The target is a ParB/Sulfiredoxin domain-containing protein.

Target sequence: MTNVITISSQKFLDEEIVAEKIAAEDFTVFVSPSFEIDGEEYRLMLDGHHSFAAAKEAGVEPVIIEQDGTDNDTICLLNAGNIDDFLAVNRNDCDFYDISTGRDVW

Starting antibody Fv, with heavy (HC) and light (LC) chains each numbered sequentially: VH: QVQLQQSGPELVRPGASVKISCKASGYDFTKKAMNWVKQRPGQGLEWIGWILPGSGITKYNEKFKGKATLTVDKSSSTAFMQLSSLTSEDSAVYFCATPERNYLGYWGQGTTVTVSS VL: DIVMTQAAFSNPVTLGTSASISCRSSKSLYSITRSDSLYWYLQRPGQSPQLLIYRASRRLSGVPDRFSGSGSGTDFALRISRVEAEDVGVYYCGQGLQSPRTFGTGTKLELK

All structures and binding changes described here are computed predictions, not measurements.

## Variant 1: CDR-H2

HC Leu52Asp ranks far better than the starting design and becomes the current lead. The leucine rests against target Cys76 and Asn79, both helical residues. Aspartate keeps these contacts and adds a hydrogen bond to Asn79, suggesting that a compact polar group suits this spot. HC Ser55, HC Ile57 and LC Leu97 also gain contacts, while HC Asn102 loses two hydrogen bonds and LC Arg34 a salt bridge, so the benefit may not be purely local.

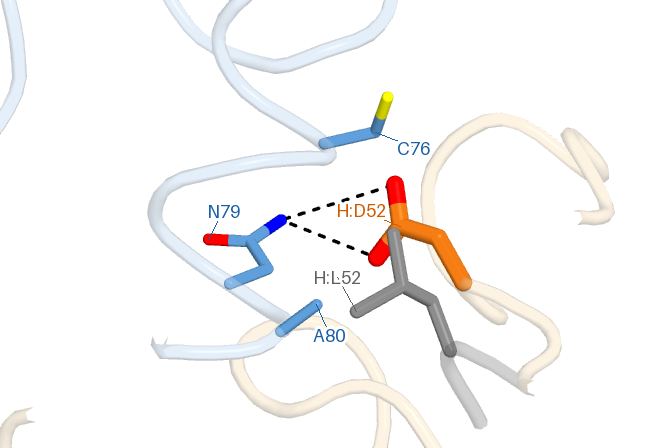
HC Leu52Asp beside target Cys76, Asn79 and Ala80, with the old side chain gray, the new one orange and target residues blue. Here and below, any dashes link polar atoms that lie close in one sampled model; some don't hold up in repeat predictions, and the text doesn't count them.

## Variant 2: CDR-L1

LC Ile32Val + Thr33Lys is predicted to bind far worse than the current lead. In the lead, LC Ile32 touches target Leu87 and Phe96, and LC Thr33 touches target Ile37 and Trp106. The variant cannot be placed reliably. Less bulk or an added charge could each disturb this hydrophobic patch, but their effects cannot be separated.

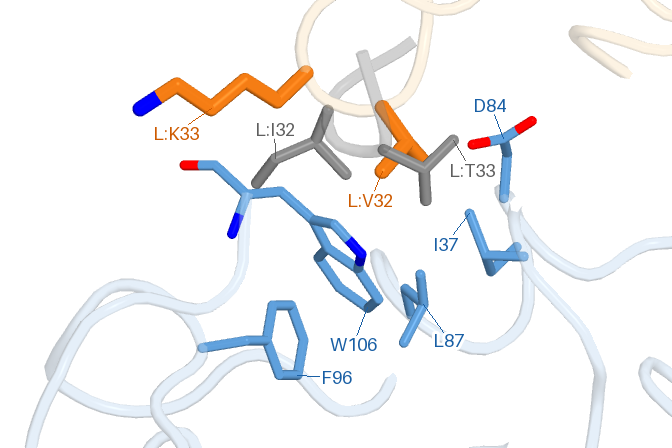
LC Ile32Val + Thr33Lys laid onto the earlier design's pose, near target Ile37, Leu87, Phe96 and Trp106.

## Variant 3: CDR-H1

With HC Ala33Ile, computed binding drops sharply. The alanine lies against target Ala80 and forms a backbone-to-backbone hydrogen bond with target Asn79. The variant has no dependable binding geometry; plausibly, so close an approach leaves no room for a branched side chain.

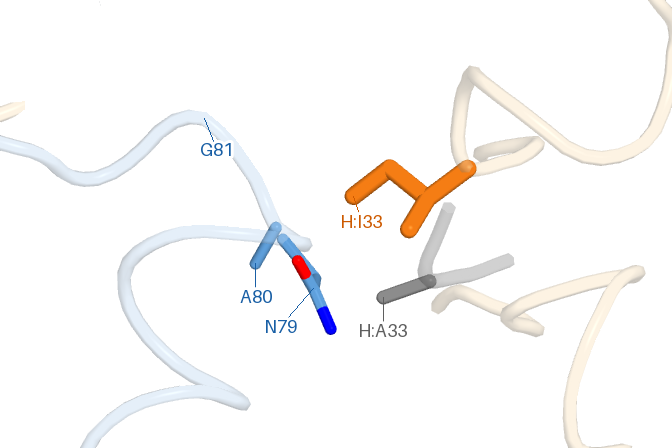
HC Ala33Ile near target Asn79, Ala80 and Gly81.

## Variant 4: CDR-L3

LC Gly96Lys scores far below the current lead. The glycine only grazes target Asp84, and with lysine the predicted arrangement becomes uncertain. Although a positive charge might seem to complement that aspartate, the position may need glycine's small size or backbone freedom.

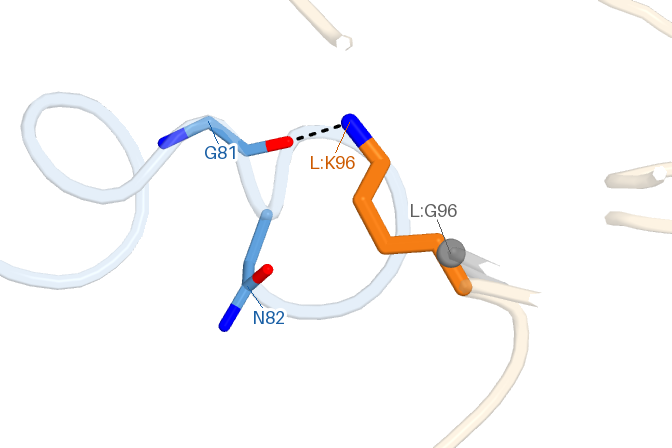
LC Gly96Lys near target Gly81 and Asn82.

## Variant 5: CDR-H3

HC Pro99Tyr makes the modelled interaction much weaker. Like proline, tyrosine contacts target Ala80 and Gly81. It also hydrogen-bonds to the Ala80 backbone, while LC Arg101 loses its bond there. The new bond thus comes with a loss, and removing proline's rigid ring may unsettle the loop.

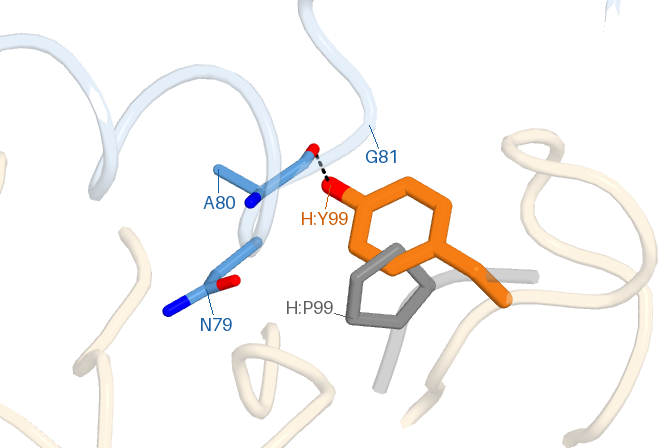
HC Pro99Tyr beside target Asn79, Ala80 and Gly81.

## Variant 6: CDR-H2

HC Ser55Asp ranks worse than the current lead. Serine sits against target Gly69, whereas aspartate only brushes Gly69 and Thr70. HC Asn102 regains two hydrogen bonds, but HC Asp52, HC Ile57 and LC Leu97 lose packing against target Cys76, Asp73 and Asp84, respectively. A charge here appears to loosen the fit against this acidic surface.

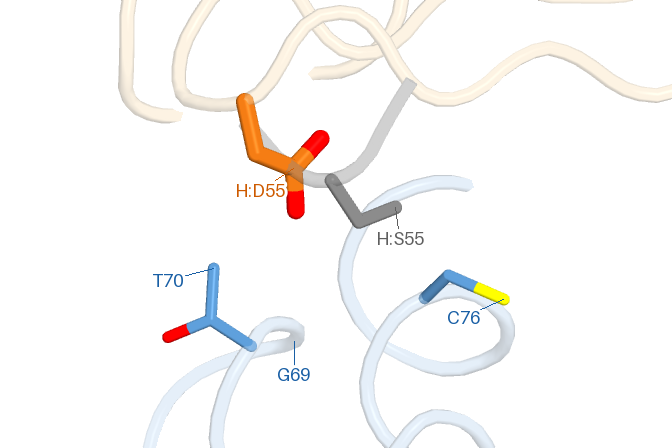
HC Ser55Asp near target Gly69, Thr70 and Cys76.

## Variant 7: CDR-H2

HC Gly54Glu is predicted to bind better and is carried forward as the current lead. Glycine makes only marginal contact with target Thr70. Glutamate reaches toward target Asp68, bringing two negative charges together. That would ordinarily be unfavorable, so these contacts do not explain the gain.

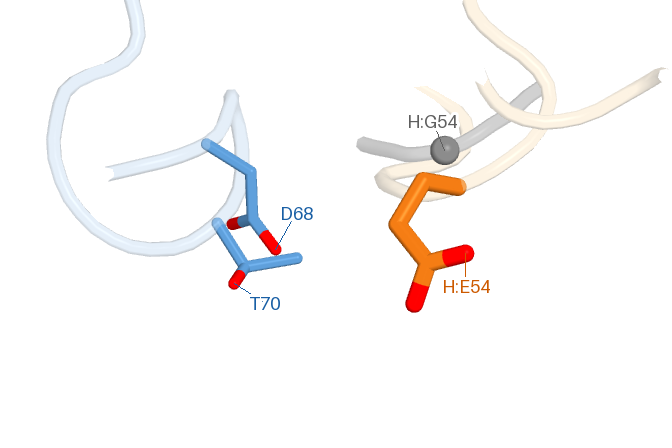
HC Gly54Glu near target Asp68 and Thr70.

## Variant 8: CDR-L1

Computed binding goes down with LC Ser31Leu. The serine hydrogen-bonds to target Asp84; leucine touches the same residue but offers its carboxylate no donor, a likely cause of the decline. Packing is also lost between HC Asn102 and target Ile83, and between LC Leu97 and target Asp84.

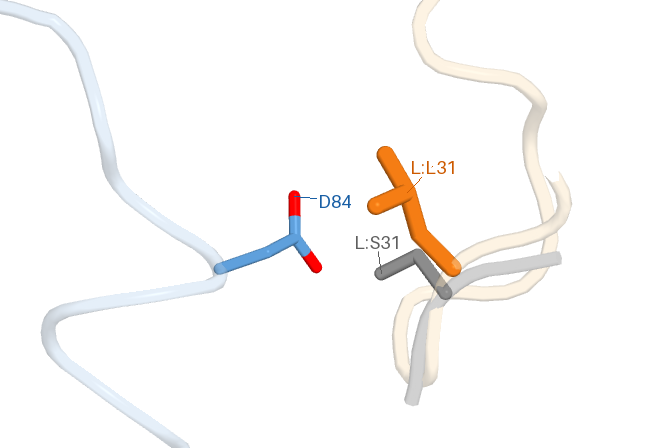
LC Ser31Leu beside target Asp84.

## Variant 9: CDR-H2 and CDR-H3

HC Asp52Tyr + Asn102Trp ranks far worse than the current lead. The tyrosine retains the hydrogen bond to target Asn79 and touches Gly69, Cys76 and Asn79. The tryptophan spreads over target Glu36, Gly81 and Ile83 but gives up asparagine's hydrogen bond to target Asp84. Broader contact does not help here, and neither aromatic residue can be blamed individually.

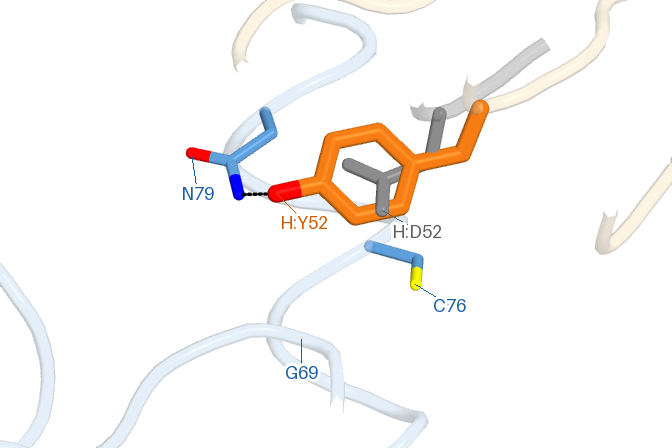
HC Asp52Tyr, one of the paired edits, beside target Gly69, Cys76 and Asn79.

## Variant 10: CDR-L1

The modelled interaction gets much weaker with LC Ser31Met + Ile32Thr. Methionine, like leucine before it, replaces the hydrogen bond to target Asp84 with simple packing. Threonine keeps target Phe96 and shows a backbone hydrogen bond to Asp84, but loses target Leu87. Each edit removes a chemically well-matched contact, and both may contribute.

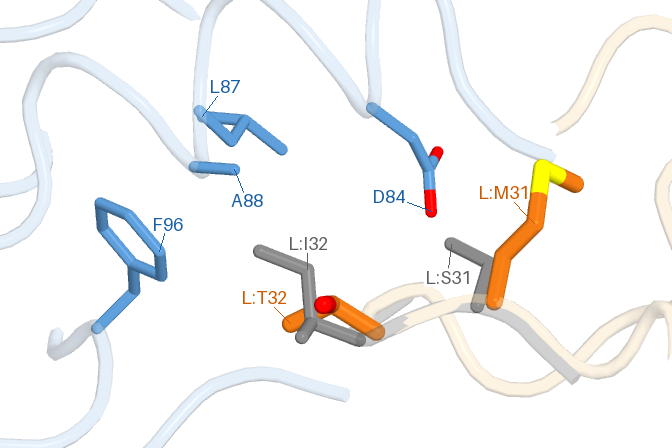
LC Ser31Met + Ile32Thr near target Asp84, Leu87, Ala88 and Phe96.

## Variant 11: CDR-L3

LC Arg101Ser ranks about level with the current lead, which is retained. The arginine hydrogen-bonds to target Asn82, while the shorter serine makes no persistent contact. HC Arg101, on the other chain, also stops packing against target Glu36. Neither interaction seems essential in this background.

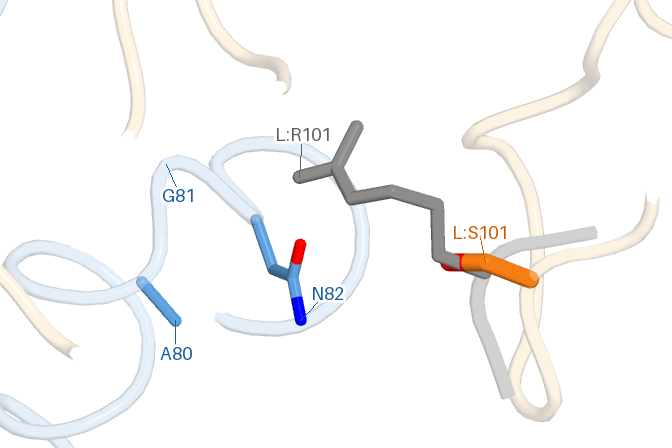
LC Arg101Ser near target Ala80, Gly81 and Asn82.

## Variant 12: CDR-L3

LC Ser99His leaves computed binding essentially unchanged and is not adopted. A backbone hydrogen bond to target Asp85 gives way to a glancing contact, suggesting that this bond contributes little.

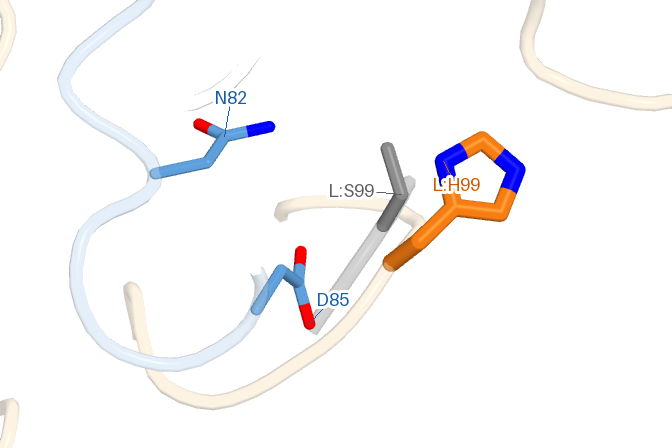
LC Ser99His near target Asn82 and Asp85.

## Variant 13: CDR-L2

LC Arg58Tyr scores about the same as the current lead, so arginine stays. Its salt bridge with target Asp38 disappears in the variant, where tyrosine scarcely reaches that residue. The charge pair appears dispensable, perhaps because water competes for it.

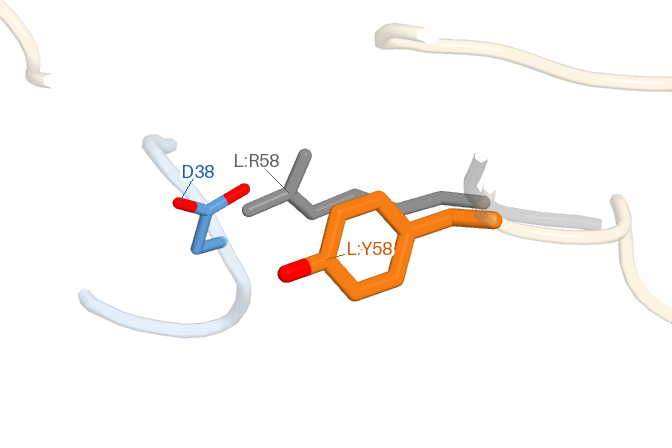
LC Arg58Tyr near target Asp38.

## Variant 14: CDR-H3 and CDR-L2

HC Asn102Gln + LC Arg58Lys scores above the current lead and replaces it. Glutamine, one methylene longer than asparagine, stays against target Ile83 but trades the hydrogen bond to target Asp84 for one to the backbone of target Glu36, in a strand. Lysine preserves the salt bridge with target Asp38. The clearer structural change is at HC 102, although neither edit is tested alone.

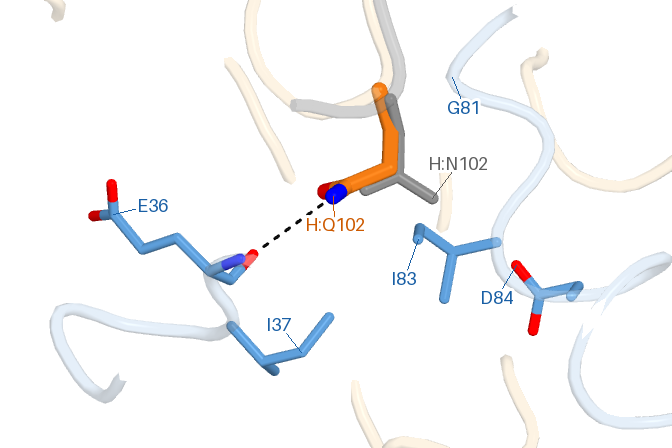
HC Asn102Gln, one of the paired edits, among target Glu36, Ile37, Gly81, Ile83 and Asp84.

## Variant 15: CDR-L3

LC Leu97Phe + Arg101Gly is predicted to bind far worse. Phenylalanine contacts target Asp84 as leucine does, while glycine loses the hydrogen bond that arginine makes to the target Ala80 backbone in this lead. HC Gln102 loses its bond to target Glu36, and LC Arg55 gains a salt bridge with target Asp38. Since serine is tolerated at LC 101 in an earlier lead, ring bulk or glycine's flexibility may matter more than arginine's absence.

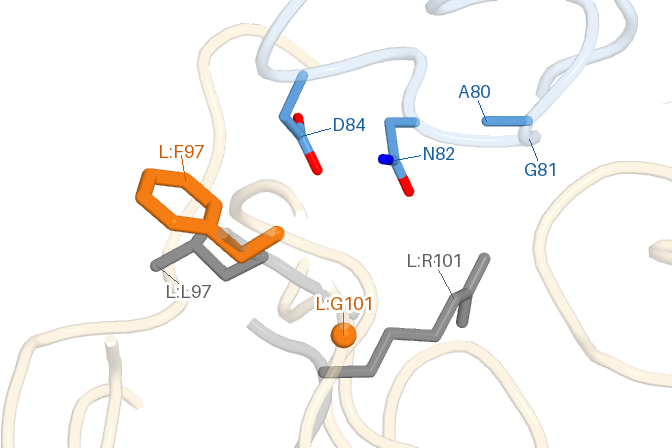
LC Leu97Phe + Arg101Gly near target Ala80, Gly81, Asn82 and Asp84.

## Variant 16: CDR-L1

With LC Thr33Ile, the modelled interaction gets weaker. Both side chains lie against target Ile37 and Trp106, and neighboring LC Ile32 gains contact with target Asp84. The contacts give no clear reason for the decline, but greater hydrophobicity alone does not improve this site.

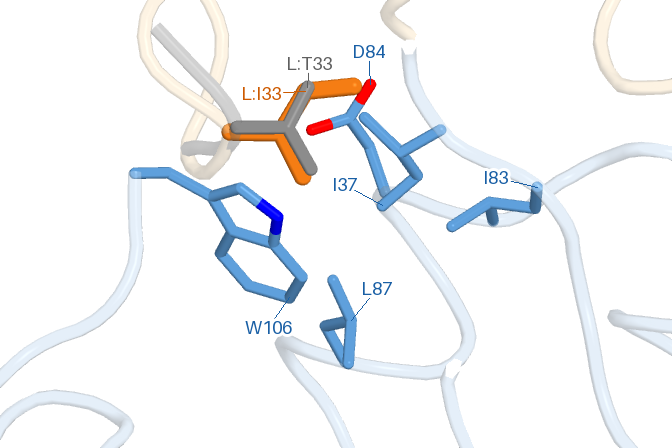
LC Thr33Ile near target Ile37, Ile83, Asp84, Leu87 and Trp106.

## Variant 17: CDR-L1

LC Ser37Ile ranks on a par with the current lead and is not kept. Serine and isoleucine both only skim target Asp84, so there is apparently room for moderate bulk. HC Gln102 switches its hydrogen bond from the target Glu36 backbone to Asp84 with no evident cost.

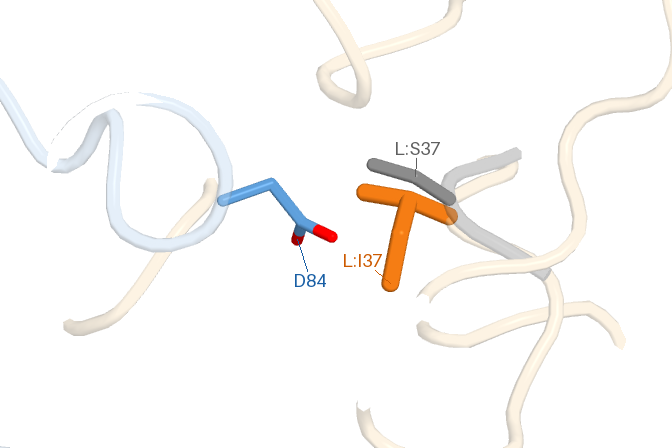
LC Ser37Ile near target Asp84.

## Variant 18: CDR-L1

Computed binding falls steeply with LC Ser37Tyr. The ring extends toward target Ile37, Ile83 and Asp84 without engaging any firmly, and LC Ser31 loses its hydrogen bond to Asp84. New contacts from HC Gln102, LC Ile32 and LC Arg55 do not compensate. Tyrosine may exceed the space that accommodates isoleucine and disturb its neighbors.

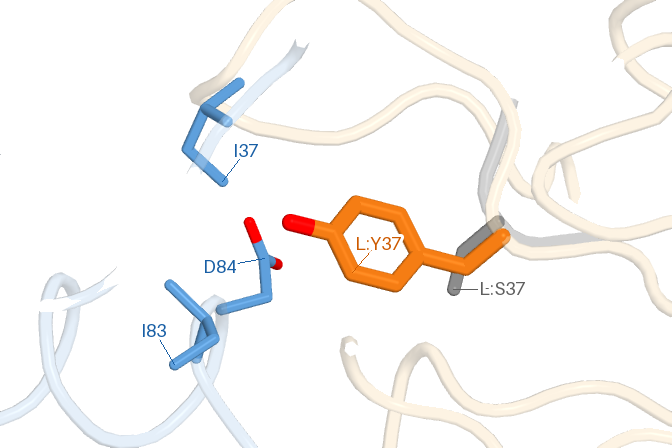
LC Ser37Tyr near target Ile37, Ile83 and Asp84.

## Final design

The best design overall is variant 14, carrying HC Leu52Asp + Gly54Glu + Asn102Gln + LC Arg58Lys. It ranks far better than the start, and its interface is predicted with confidence. In this complex, HC Glu54 also hydrogen-bonds to target Asn79 and the target Gly69 backbone, which may offset its proximity to Asp68.

Final sequence: VH: QVQLQQSGPELVRPGASVKISCKASGYDFTKKAMNWVKQRPGQGLEWIGWIDPESGITKYNEKFKGKATLTVDKSSSTAFMQLSSLTSEDSAVYFCATPERQYLGYWGQGTTVTVSS VL: DIVMTQAAFSNPVTLGTSASISCRSSKSLYSITRSDSLYWYLQRPGQSPQLLIYRASKRLSGVPDRFSGSGSGTDFALRISRVEAEDVGVYYCGQGLQSPRTFGTGTKLELK

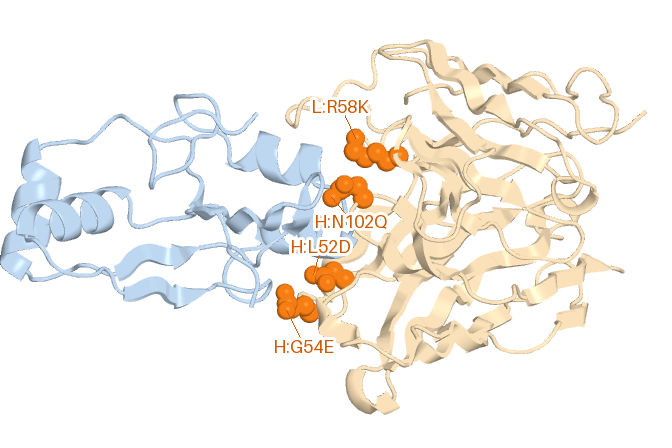
The final complex, with the target pale blue, the binder pale orange and side chains that differ from the start as orange spheres.

## What the predictions favor

Around target Cys76, Asn79 and Ala80, the predictions favor a close fit with polar partners for Asn79: aspartate at HC 52 and glutamate at HC 54, supported by the unedited HC Trp50. Compact residues are preferred at HC Ala33, Ser55 and Pro99, as is glycine at LC 96.

Target Asp84 is best served by a small hydrogen-bond donor at LC 31, alongside the salt bridge from LC Arg55. The hydrophobic patch of target Ile37, Leu87, Phe96 and Trp106 is best met by LC Ile32 and Thr33. Glutamine at HC 102 bridges target Ile83 and Glu36, though its advantage is seen only together with LC Lys58. LC 58, 99 and 101 each tolerate a substitution that removes a polar contact.

The edits to avoid are added bulk where the backbones approach closely, hydrophobic replacements for LC Ser31, and large aromatics near target Ala80 and Asp84. Charge alone is a poor guide, since aspartate and glutamate raise predicted binding at HC 52 and 54, yet aspartate lowers it at HC 55.